A glutamine on one of the target's helices stood out in this site, because the starting antibody both hydrogen-bonded to it and pressed hydrophobic side chains against it. The target was a nucleotidyltransferase from a Poribacteria bacterium, or possibly one domain of it.

Target sequence: MKLADIQKTLAESKDEIRREYKAEIQGIFGSYARGDFHADSDLDLLADFGESASLFDLVGLEEFLEAQFGCKVDVVSRRALRKEVRDAVAKEMVRL

Starting antibody Fv: VH: DVQLVEPGAELVQPGASVKMSCKASGYDITDYIMNWEKQRPGKGLEWIGNIRKIFDFTNYDDKFKSKATLTIDTSSNTAYMQLSSLTSEDSAVYYCTRSSGLIPAYWGQGTSVTVSS VL: DIVMTQSQKFMSTSVGDRVSITCKASQNRRIRVAWYQQKPGQSPKALIYLASDRATGVPDRFTGSGSGTDFTLTISNVQSEDLADYFCLQYRTHPFTFGGGTKLEIK

Here is the predicted structure of the unmutated complex.
Amino acid sequence: MKLADIQKTLAESKDEIRREYKAEIQGIFGSYARGDFHADSDLDLLADFGESASLFDLVGLEEFLEAQFGCKVDVVSRRALRKEVRDAVAKEMVRL
Amino acid sequence: DVQLVEPGAELVQPGASVKMSCKASGYDITDYIMNWEKQRPGKGLEWIGNIRKIFDFTNYDDKFKSKATLTIDTSSNTAYMQLSSLTSEDSAVYYCTRSSGLIPAYWGQGTSVTVSS
Amino acid sequence: DIVMTQSQKFMSTSVGDRVSITCKASQNRRIRVAWYQQKPGQSPKALIYLASDRATGVPDRFTGSGSGTDFTLTISNVQSEDLADYFCLQYRTHPFTFGGGTKLEIK
Repeated sequence: MKLADIQKTLAESKDEIRREYKAEIQGIFGSYARGDFHADSDLDLLADFGESASLFDLVGLEEFLEAQFGCKVDVVSRRALRKEVRDAVAKEMVRL
Repeated sequence: DVQLVEPGAELVQPGASVKMSCKASGYDITDYIMNWEKQRPGKGLEWIGNIRKIFDFTNYDDKFKSKATLTIDTSSNTAYMQLSSLTSEDSAVYYCTRSSGLIPAYWGQGTSVTVSS
Repeated sequence: DIVMTQSQKFMSTSVGDRVSITCKASQNRRIRVAWYQQKPGQSPKALIYLASDRATGVPDRFTGSGSGTDFTLTISNVQSEDLADYFCLQYRTHPFTFGGGTKLEIK
């Protein structure tokens, strides 16, 4: 998968993601952002969730994106991002 | 305009295979999910599976895994479905569709497959 | 697999009436539902996406509603051209599954 194709698909889904999952994808990080992914690598995404969002919105968003990309997708809430990885994520993240 | 063109009819022998086409125009078929659906007379629709070339995946309903094969030809902007080992249960109208998001949003006009007995 | 059940197979109504077509999912998993119209001799046409969003060109007399396992397509001010089969679709999980359909007849 090419990073540009992932970005295009996320951009086309922006309104559905916000409306149905109360979320906005901020960027791509991890192996896909670094370019060292392999066939079974997860697609790692950083997202902001609205205050009314629940775990069901996060899981639903992951399932929606997995169906779009055909690979495992890990959506991480910005508010839940652990302190010890924040700098690494910020440095490597490809913003949308 | 997004358009999907399918042949109108196929008459085939039991035990044979048929490969039907779905020519896309108005977009690059590589970029979007393409689905196939089956509709038998007097019965509802069944989703067969989908394919997305750009992300290199194909999914099938388990009922169709040994019956249907989905492919994309990027040079002709055409999706194909091959049905194998045909029986009378395979007589149906088959649609190709392009998704919007995940749902089948743009529909071809259907290919009517008749398996002679 | 998630089974989508449309318990009414046939409905008859008159121009100007309001009719509701129901669809019930076999599992309560935040089902995502679309609705399709299939007029005689035509391919299906999407009416409603995302439970309640109308597709482009669909009159506002078509509305979708529901949550959990129970979903409804409502046609207000029914018109003679609404003679069709109507199907729901769940598209939360593979395989995607359609309801069995409801044939709407207009007197």

Residues are numbered sequentially along each chain, and those marked heavy or light belong to the antibody. The glutamine was target Q68. Every structure and verdict here came from computed predictions, not from measurements.

## Round 1: heavy L102->F

Heavy L102, in CDR-H3, rested against target F64, A67 and Q68. With heavy L102->F, the antibody was predicted to be a far poorer binder than the starting design, which remained the baseline, the best design so far.

The variant could not be placed reliably on the target. A rigid ring may have been too bulky for a space that suited leucine.

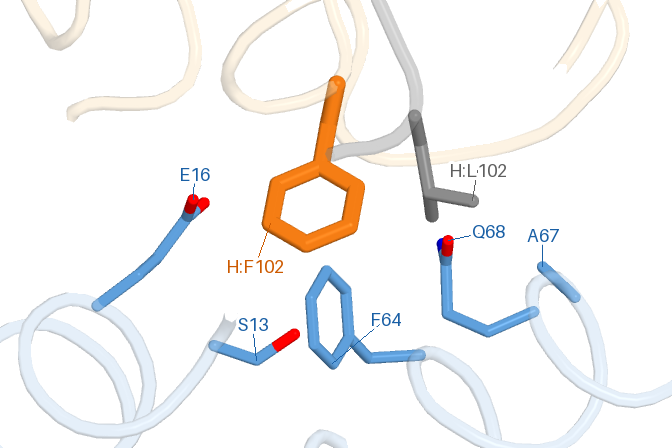
Heavy L102->F, with the old side chain in gray, the new one in orange, and target S13, E16, F64, A67 and Q68 in blue. Here and below, any dashes link polar atoms that lie close in one sampled model; the discussion ignores those that don't recur across predictions.

## Round 2: light L50->V

Light L50, in CDR-L2, lay against target E16 and E20. Placed in the baseline, light L50->V shifted predicted binding favorably, and the change was carried forward.

Valine touched only target E20. Elsewhere, heavy I33 now met target Q68, and the backbone of heavy G101 hydrogen-bonded to that same glutamine. The shorter side chain may have let the heavy chain settle closer.

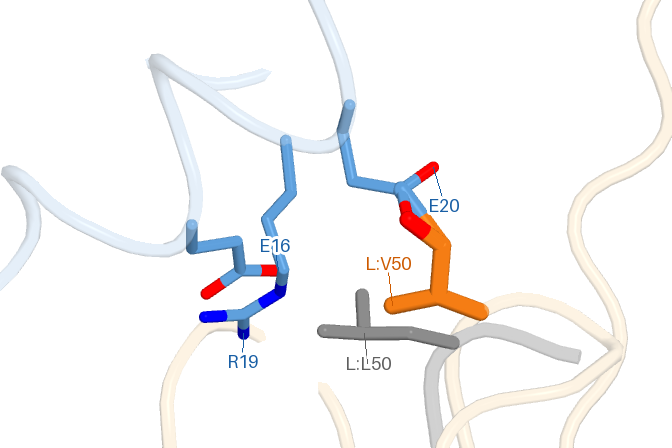
Light L50->V beside target E16, R19 and E20.

## Round 3: changes across CDR-H2

This round combined heavy R52->S, I54->R, F55->Q and F57->T. Heavy R52 had hydrogen-bonded to target Q68, and heavy I54 had touched target D5. Heavy F55 had covered target M1, D5, I6, T9 and F69, while heavy F57 lay on target Q68, F69 and G70. Predicted affinity fell sharply, and the baseline stood.

No dependable pose emerged. Losing both the aromatic packing and the arginine's hydrogen bonds probably removed an anchor, though no single change could be blamed.

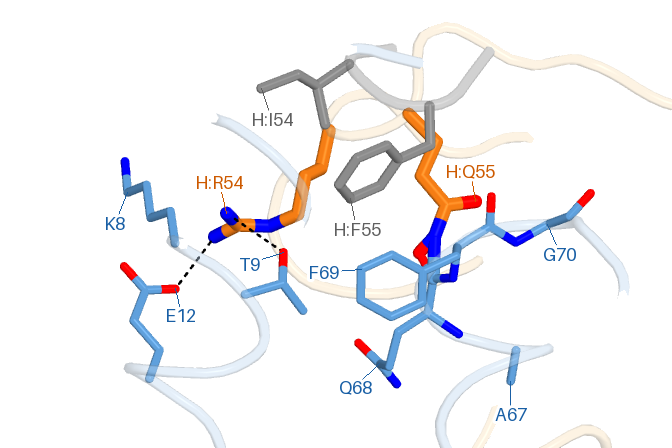
Heavy F55->Q and I54->R with target K8, T9, E12, A67, Q68, F69 and G70.

## Round 4: heavy G101->N

Heavy G101 reached target Q68 through a backbone hydrogen bond. Compared with the baseline, heavy G101->N produced looser modelled binding and was set aside.

Asparagine leaned on target E16, but the backbone bond disappeared, as did the contact between heavy I33 and target Q68. In this setting, the amide apparently found no hydrogen bond to repay those losses.

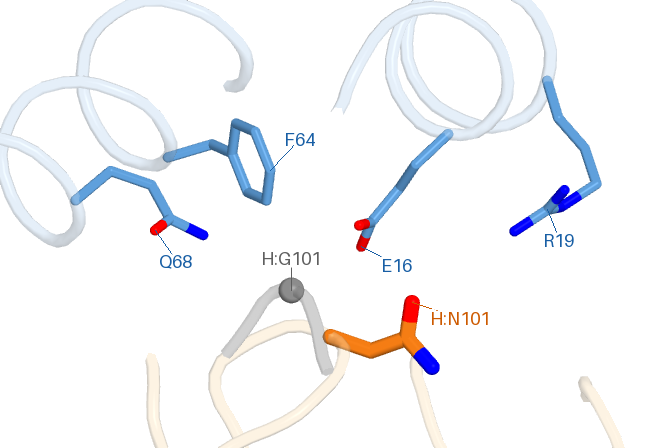
Heavy G101->N among target E16, R19, F64 and Q68.

## Round 5: light R32->W

Light R32, in CDR-L1, sat against target Y21. Had light R32->W been adopted, the target was expected to be held far more weakly, so arginine stayed.

Tryptophan still touched target Y21, but heavy Y32 lost its hydrogen bond to target E12, and heavy L102 lost contact with target Q68. The ring may have disturbed the wider fit while removing a positive charge suited to this acidic surface.

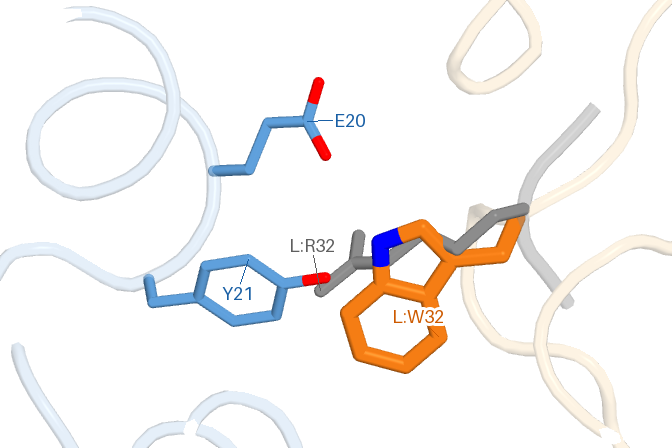
Light R32->W next to target E20 and Y21.

## Round 6: light V50->S

Light V50 rested on target E20. With light V50->S, the antibody was predicted to be on par with the baseline, which kept valine.

Serine hydrogen-bonded to target E20, plausibly an even trade for the lost packing. Small size seemed to matter more here than polarity.

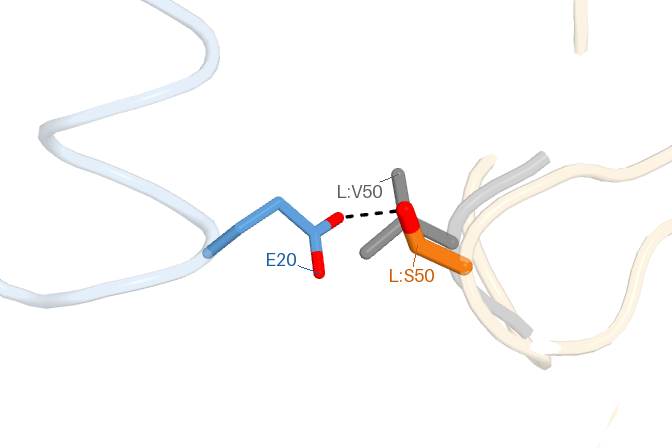
Light V50->S beside target E20.

## Round 7: changes in CDR-H1, H3 and L2

Heavy Y32->H and I103->L came with light V50->L and A55->L. Heavy Y32 had lain against target E12 and hydrogen-bonded to it, light V50 had touched target E20, and the others had no lasting target contact. Computed affinity was reduced, and the set was dropped.

Histidine did not engage target E12, and heavy L103 and light L55 stayed off the target. Light L50 reached target E16 again, while the contacts to target Q68 gained in round 2 vanished. Undoing that round and losing the tyrosine were both plausible costs.

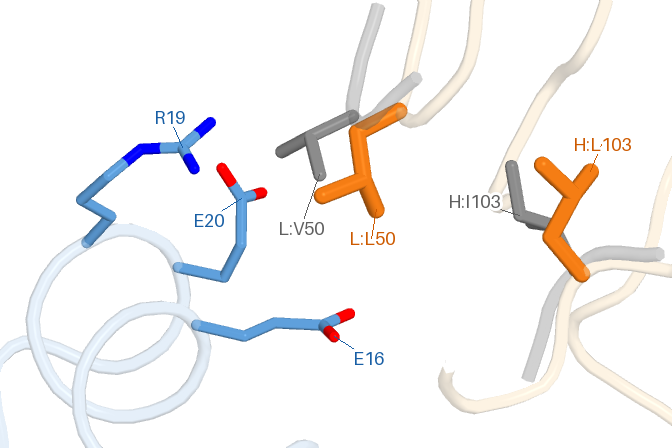
Light V50->L and heavy I103->L with target E16, R19 and E20.

## Round 8: changes in CDR-H1, H2, L1 and L2

Heavy Y32->W and F55->Y were joined by light R32->G and V50->F. The old residues had touched, respectively, target E12, the patch around target I6 and F69, target Y21 and target E20. The combination produced far looser predicted binding than the baseline and was discarded.

The pose was too uncertain to read contacts from. Crowding by larger rings and loss of the arginine could each have contributed.

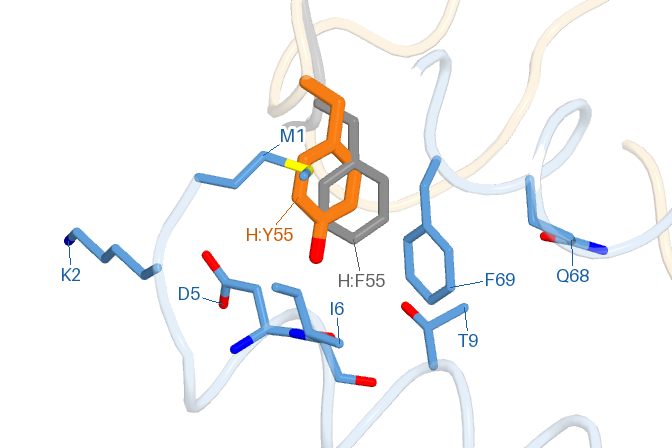
Heavy F55->Y, overlaid on the baseline's pose, with target M1, K2, D5, I6, T9, Q68 and F69.

## Round 9: heavy R52->H

Heavy R52 hydrogen-bonded to target Q68, including its backbone. Against the baseline, heavy R52->H gave much looser modelled binding and was not kept.

The antibody took a different pose, in which histidine only grazed target A67. Histidine is shorter and usually uncharged, so it probably could not reproduce the arginine's long reach and hydrogen bonding.

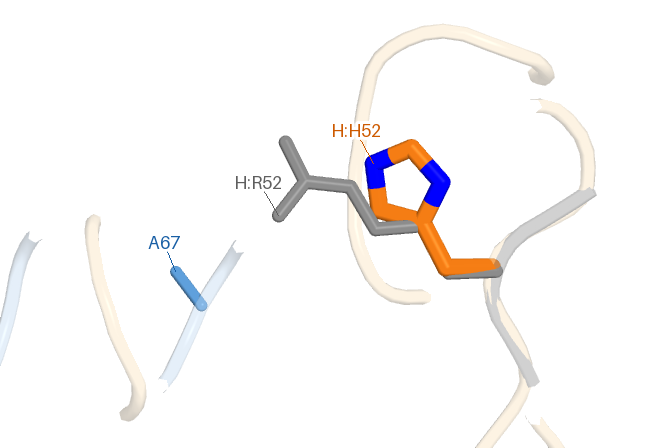
Heavy R52->H near target A67, with the baseline overlaid on the variant's pose.

## Round 10: changes in CDR-H3 and L3

Heavy S100->Y and G101->N came with light R92->T and F96->Y. The heavy G101 backbone had bonded to target Q68, light R92 had formed a salt bridge with target E63, and the others had no regular target partner. With these changes, the target was expected to be held more tightly, and the variant became the baseline.

Heavy N101 hydrogen-bonded to target S13 and nestled against target E16 and F64, while the other new residues made no lasting target contact. Light R29 took over the bridge to target E63. Light R30 left target F56 to touch target Y21 and bond to the backbone of target E20, and heavy I33 left target Q68.

Asparagine alone had fared worse in round 4, so its value probably depended on its companions. The gain belonged to the set.

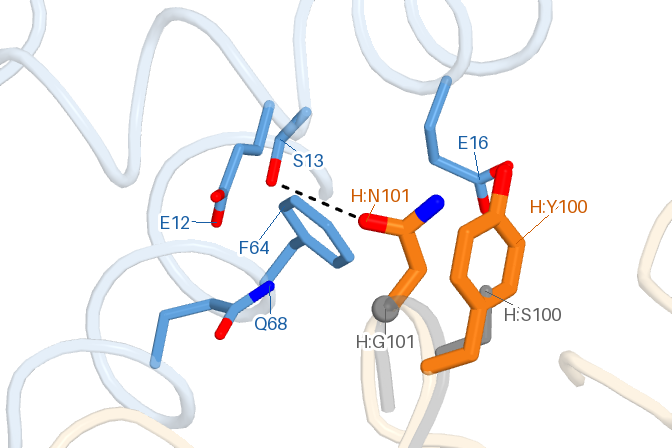
Heavy G101->N and S100->Y with target E12, S13, E16, F64 and Q68.

## Round 11: heavy I103->L

Heavy I103 had no persistent contact with the target. Heavy I103->L made a better predicted binder than the baseline and was carried forward.

Leucine also stayed off the target, but heavy N101 gained a hydrogen bond to target E16, and light D53 no longer sat close to that glutamate's like charge. The effect was probably indirect, with different side-chain branching adjusting how the loop sat.

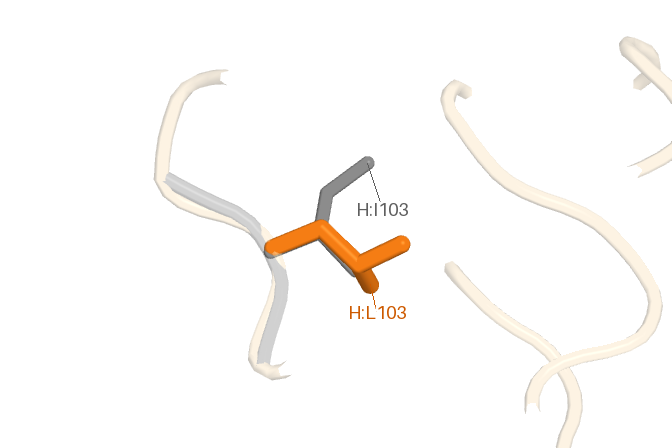
Heavy I103->L, with no target residue near enough to draw.

## Round 12: heavy Y100->S

Heavy Y100 had no regular partner on the target. Placed in the baseline, heavy Y100->S left predicted binding about where it was, and tyrosine was retained.

Serine found no partner either. This reversal suggested that the tyrosine from round 10 was dispensable, at least in this background.

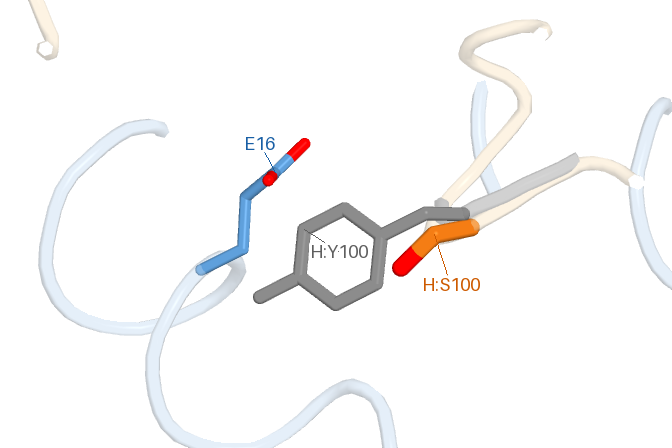
Heavy Y100->S near target E16.

## Round 13: light R32->Y

Light R32 now hydrogen-bonded to target Y21. Predicted affinity after light R32->Y was greatly reduced, and the baseline stood.

Tyrosine both bonded to and lay against target Y21, and light I31 gained contact with target E20, but light R29 lost its salt bridge to target E63. As with tryptophan, touching target Y21 was not enough, which suggested that arginine's charge or flexibility mattered.

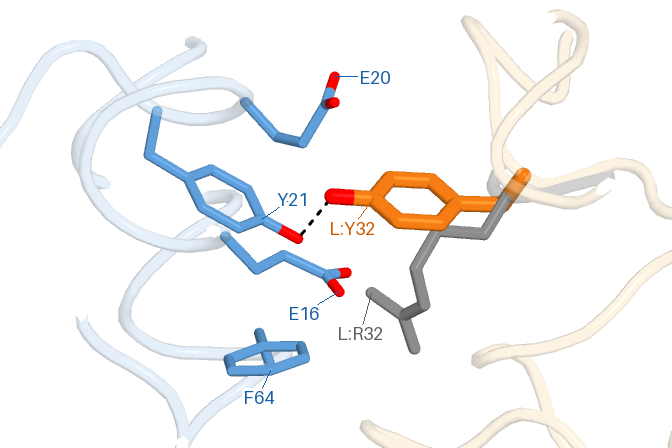
Light R32->Y with target E16, E20, Y21 and F64.

## Round 14: changes in CDR-H1, H3, L2 and L3

Heavy Y32->H and N101->H accompanied light V50->L and H94->K. Heavy Y32 had bonded to target E12, and heavy N101 to target S13 and E16. Light V50 had touched target E20, while light H94 had no steady partner. The set produced looser computed binding than the baseline and was dropped.

Heavy H32 lost target E12, and heavy H101 touched target S13, E16 and F64 without hydrogen bonds. Light L50 again reached target E16, and light K94 stayed unengaged. The missing bonds and the larger leucine were likely costs, but could not be separated.

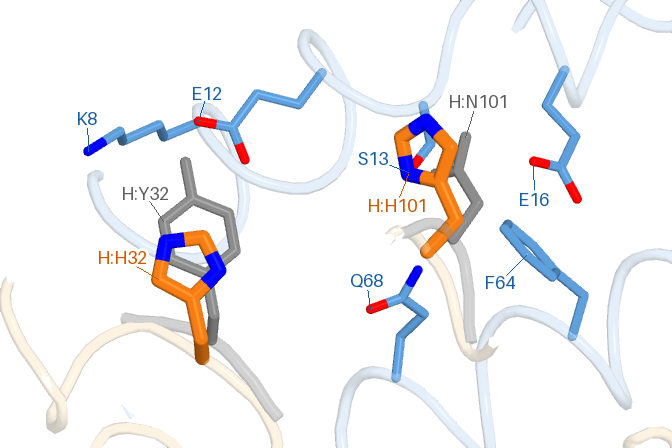
Heavy N101->H and Y32->H with target K8, E12, S13, E16, F64 and Q68.

## Round 15: heavy I54->V

Heavy I54 leaned on target D5. With heavy I54->V, the target was expected to be held about equally tightly, and isoleucine stayed.

Valine kept the contact, so the extra methylene seemed unimportant. Heavy D31 came near the like charge of target D5 without an evident penalty.

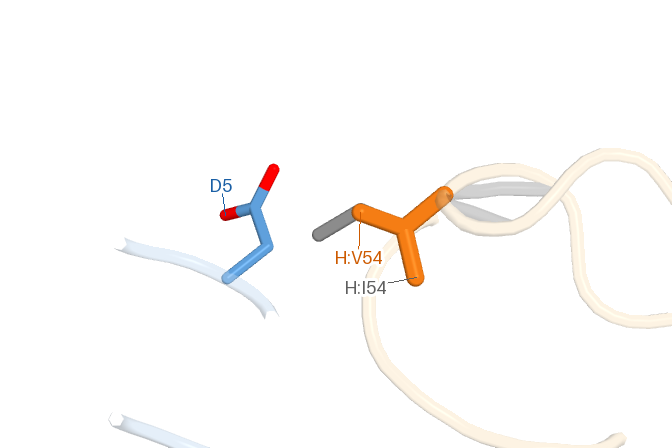
Heavy I54->V beside target D5.

## What the predictions favored

The best design was the baseline from round 11, predicted to bind far better than the start and with a confidently modelled interface. It carried heavy S100->Y, G101->N and I103->L, with light L50->V, R92->T and F96->Y.

Final design: VH: DVQLVEPGAELVQPGASVKMSCKASGYDITDYIMNWEKQRPGKGLEWIGNIRKIFDFTNYDDKFKSKATLTIDTSSNTAYMQLSSLTSEDSAVYYCTRSYNLLPAYWGQGTSVTVSS VL: DIVMTQSQKFMSTSVGDRVSITCKASQNRRIRVAWYQQKPGQSPKALIYVASDRATGVPDRFTGSGSGTDFTLTISNVQSEDLADYFCLQYTTHPYTFGGGTKLEIK

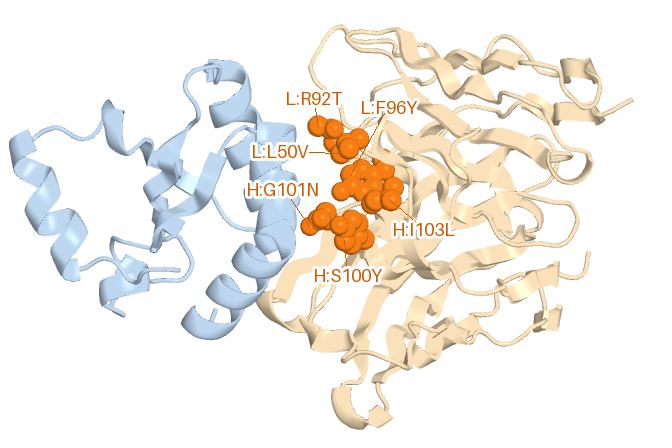
The final complex, with the target in pale blue, the antibody in pale orange, and side chains that differ from the start as orange spheres.

Around target Q68, the predictions favored a long hydrogen-bond donor, arginine, at heavy 52 and leucine at heavy 102. Heavy F55 and F57 covered the patch around target F69, though neither was tested alone. Along the target's charged helix, the favored design used heavy Y32 to bond to target E12 and, given suitable companions such as heavy L103, heavy N101 to bond to target S13 and E16.

On the light chain, the predictions favored a small residue at position 50 and arginine at 32. Light R29 and R30 formed salt bridges to target E63 and D57, as did light D53 to target R19 and heavy D31 to target K8, though these positions were never varied. Heavy 54 tolerated valine, and heavy 100 serine.

The predictions argued against aromatic rings at light 32 or heavy 102, histidine at heavy 52, leucine at light 50, and a wholesale polar replacement of the CDR-H2 contacts.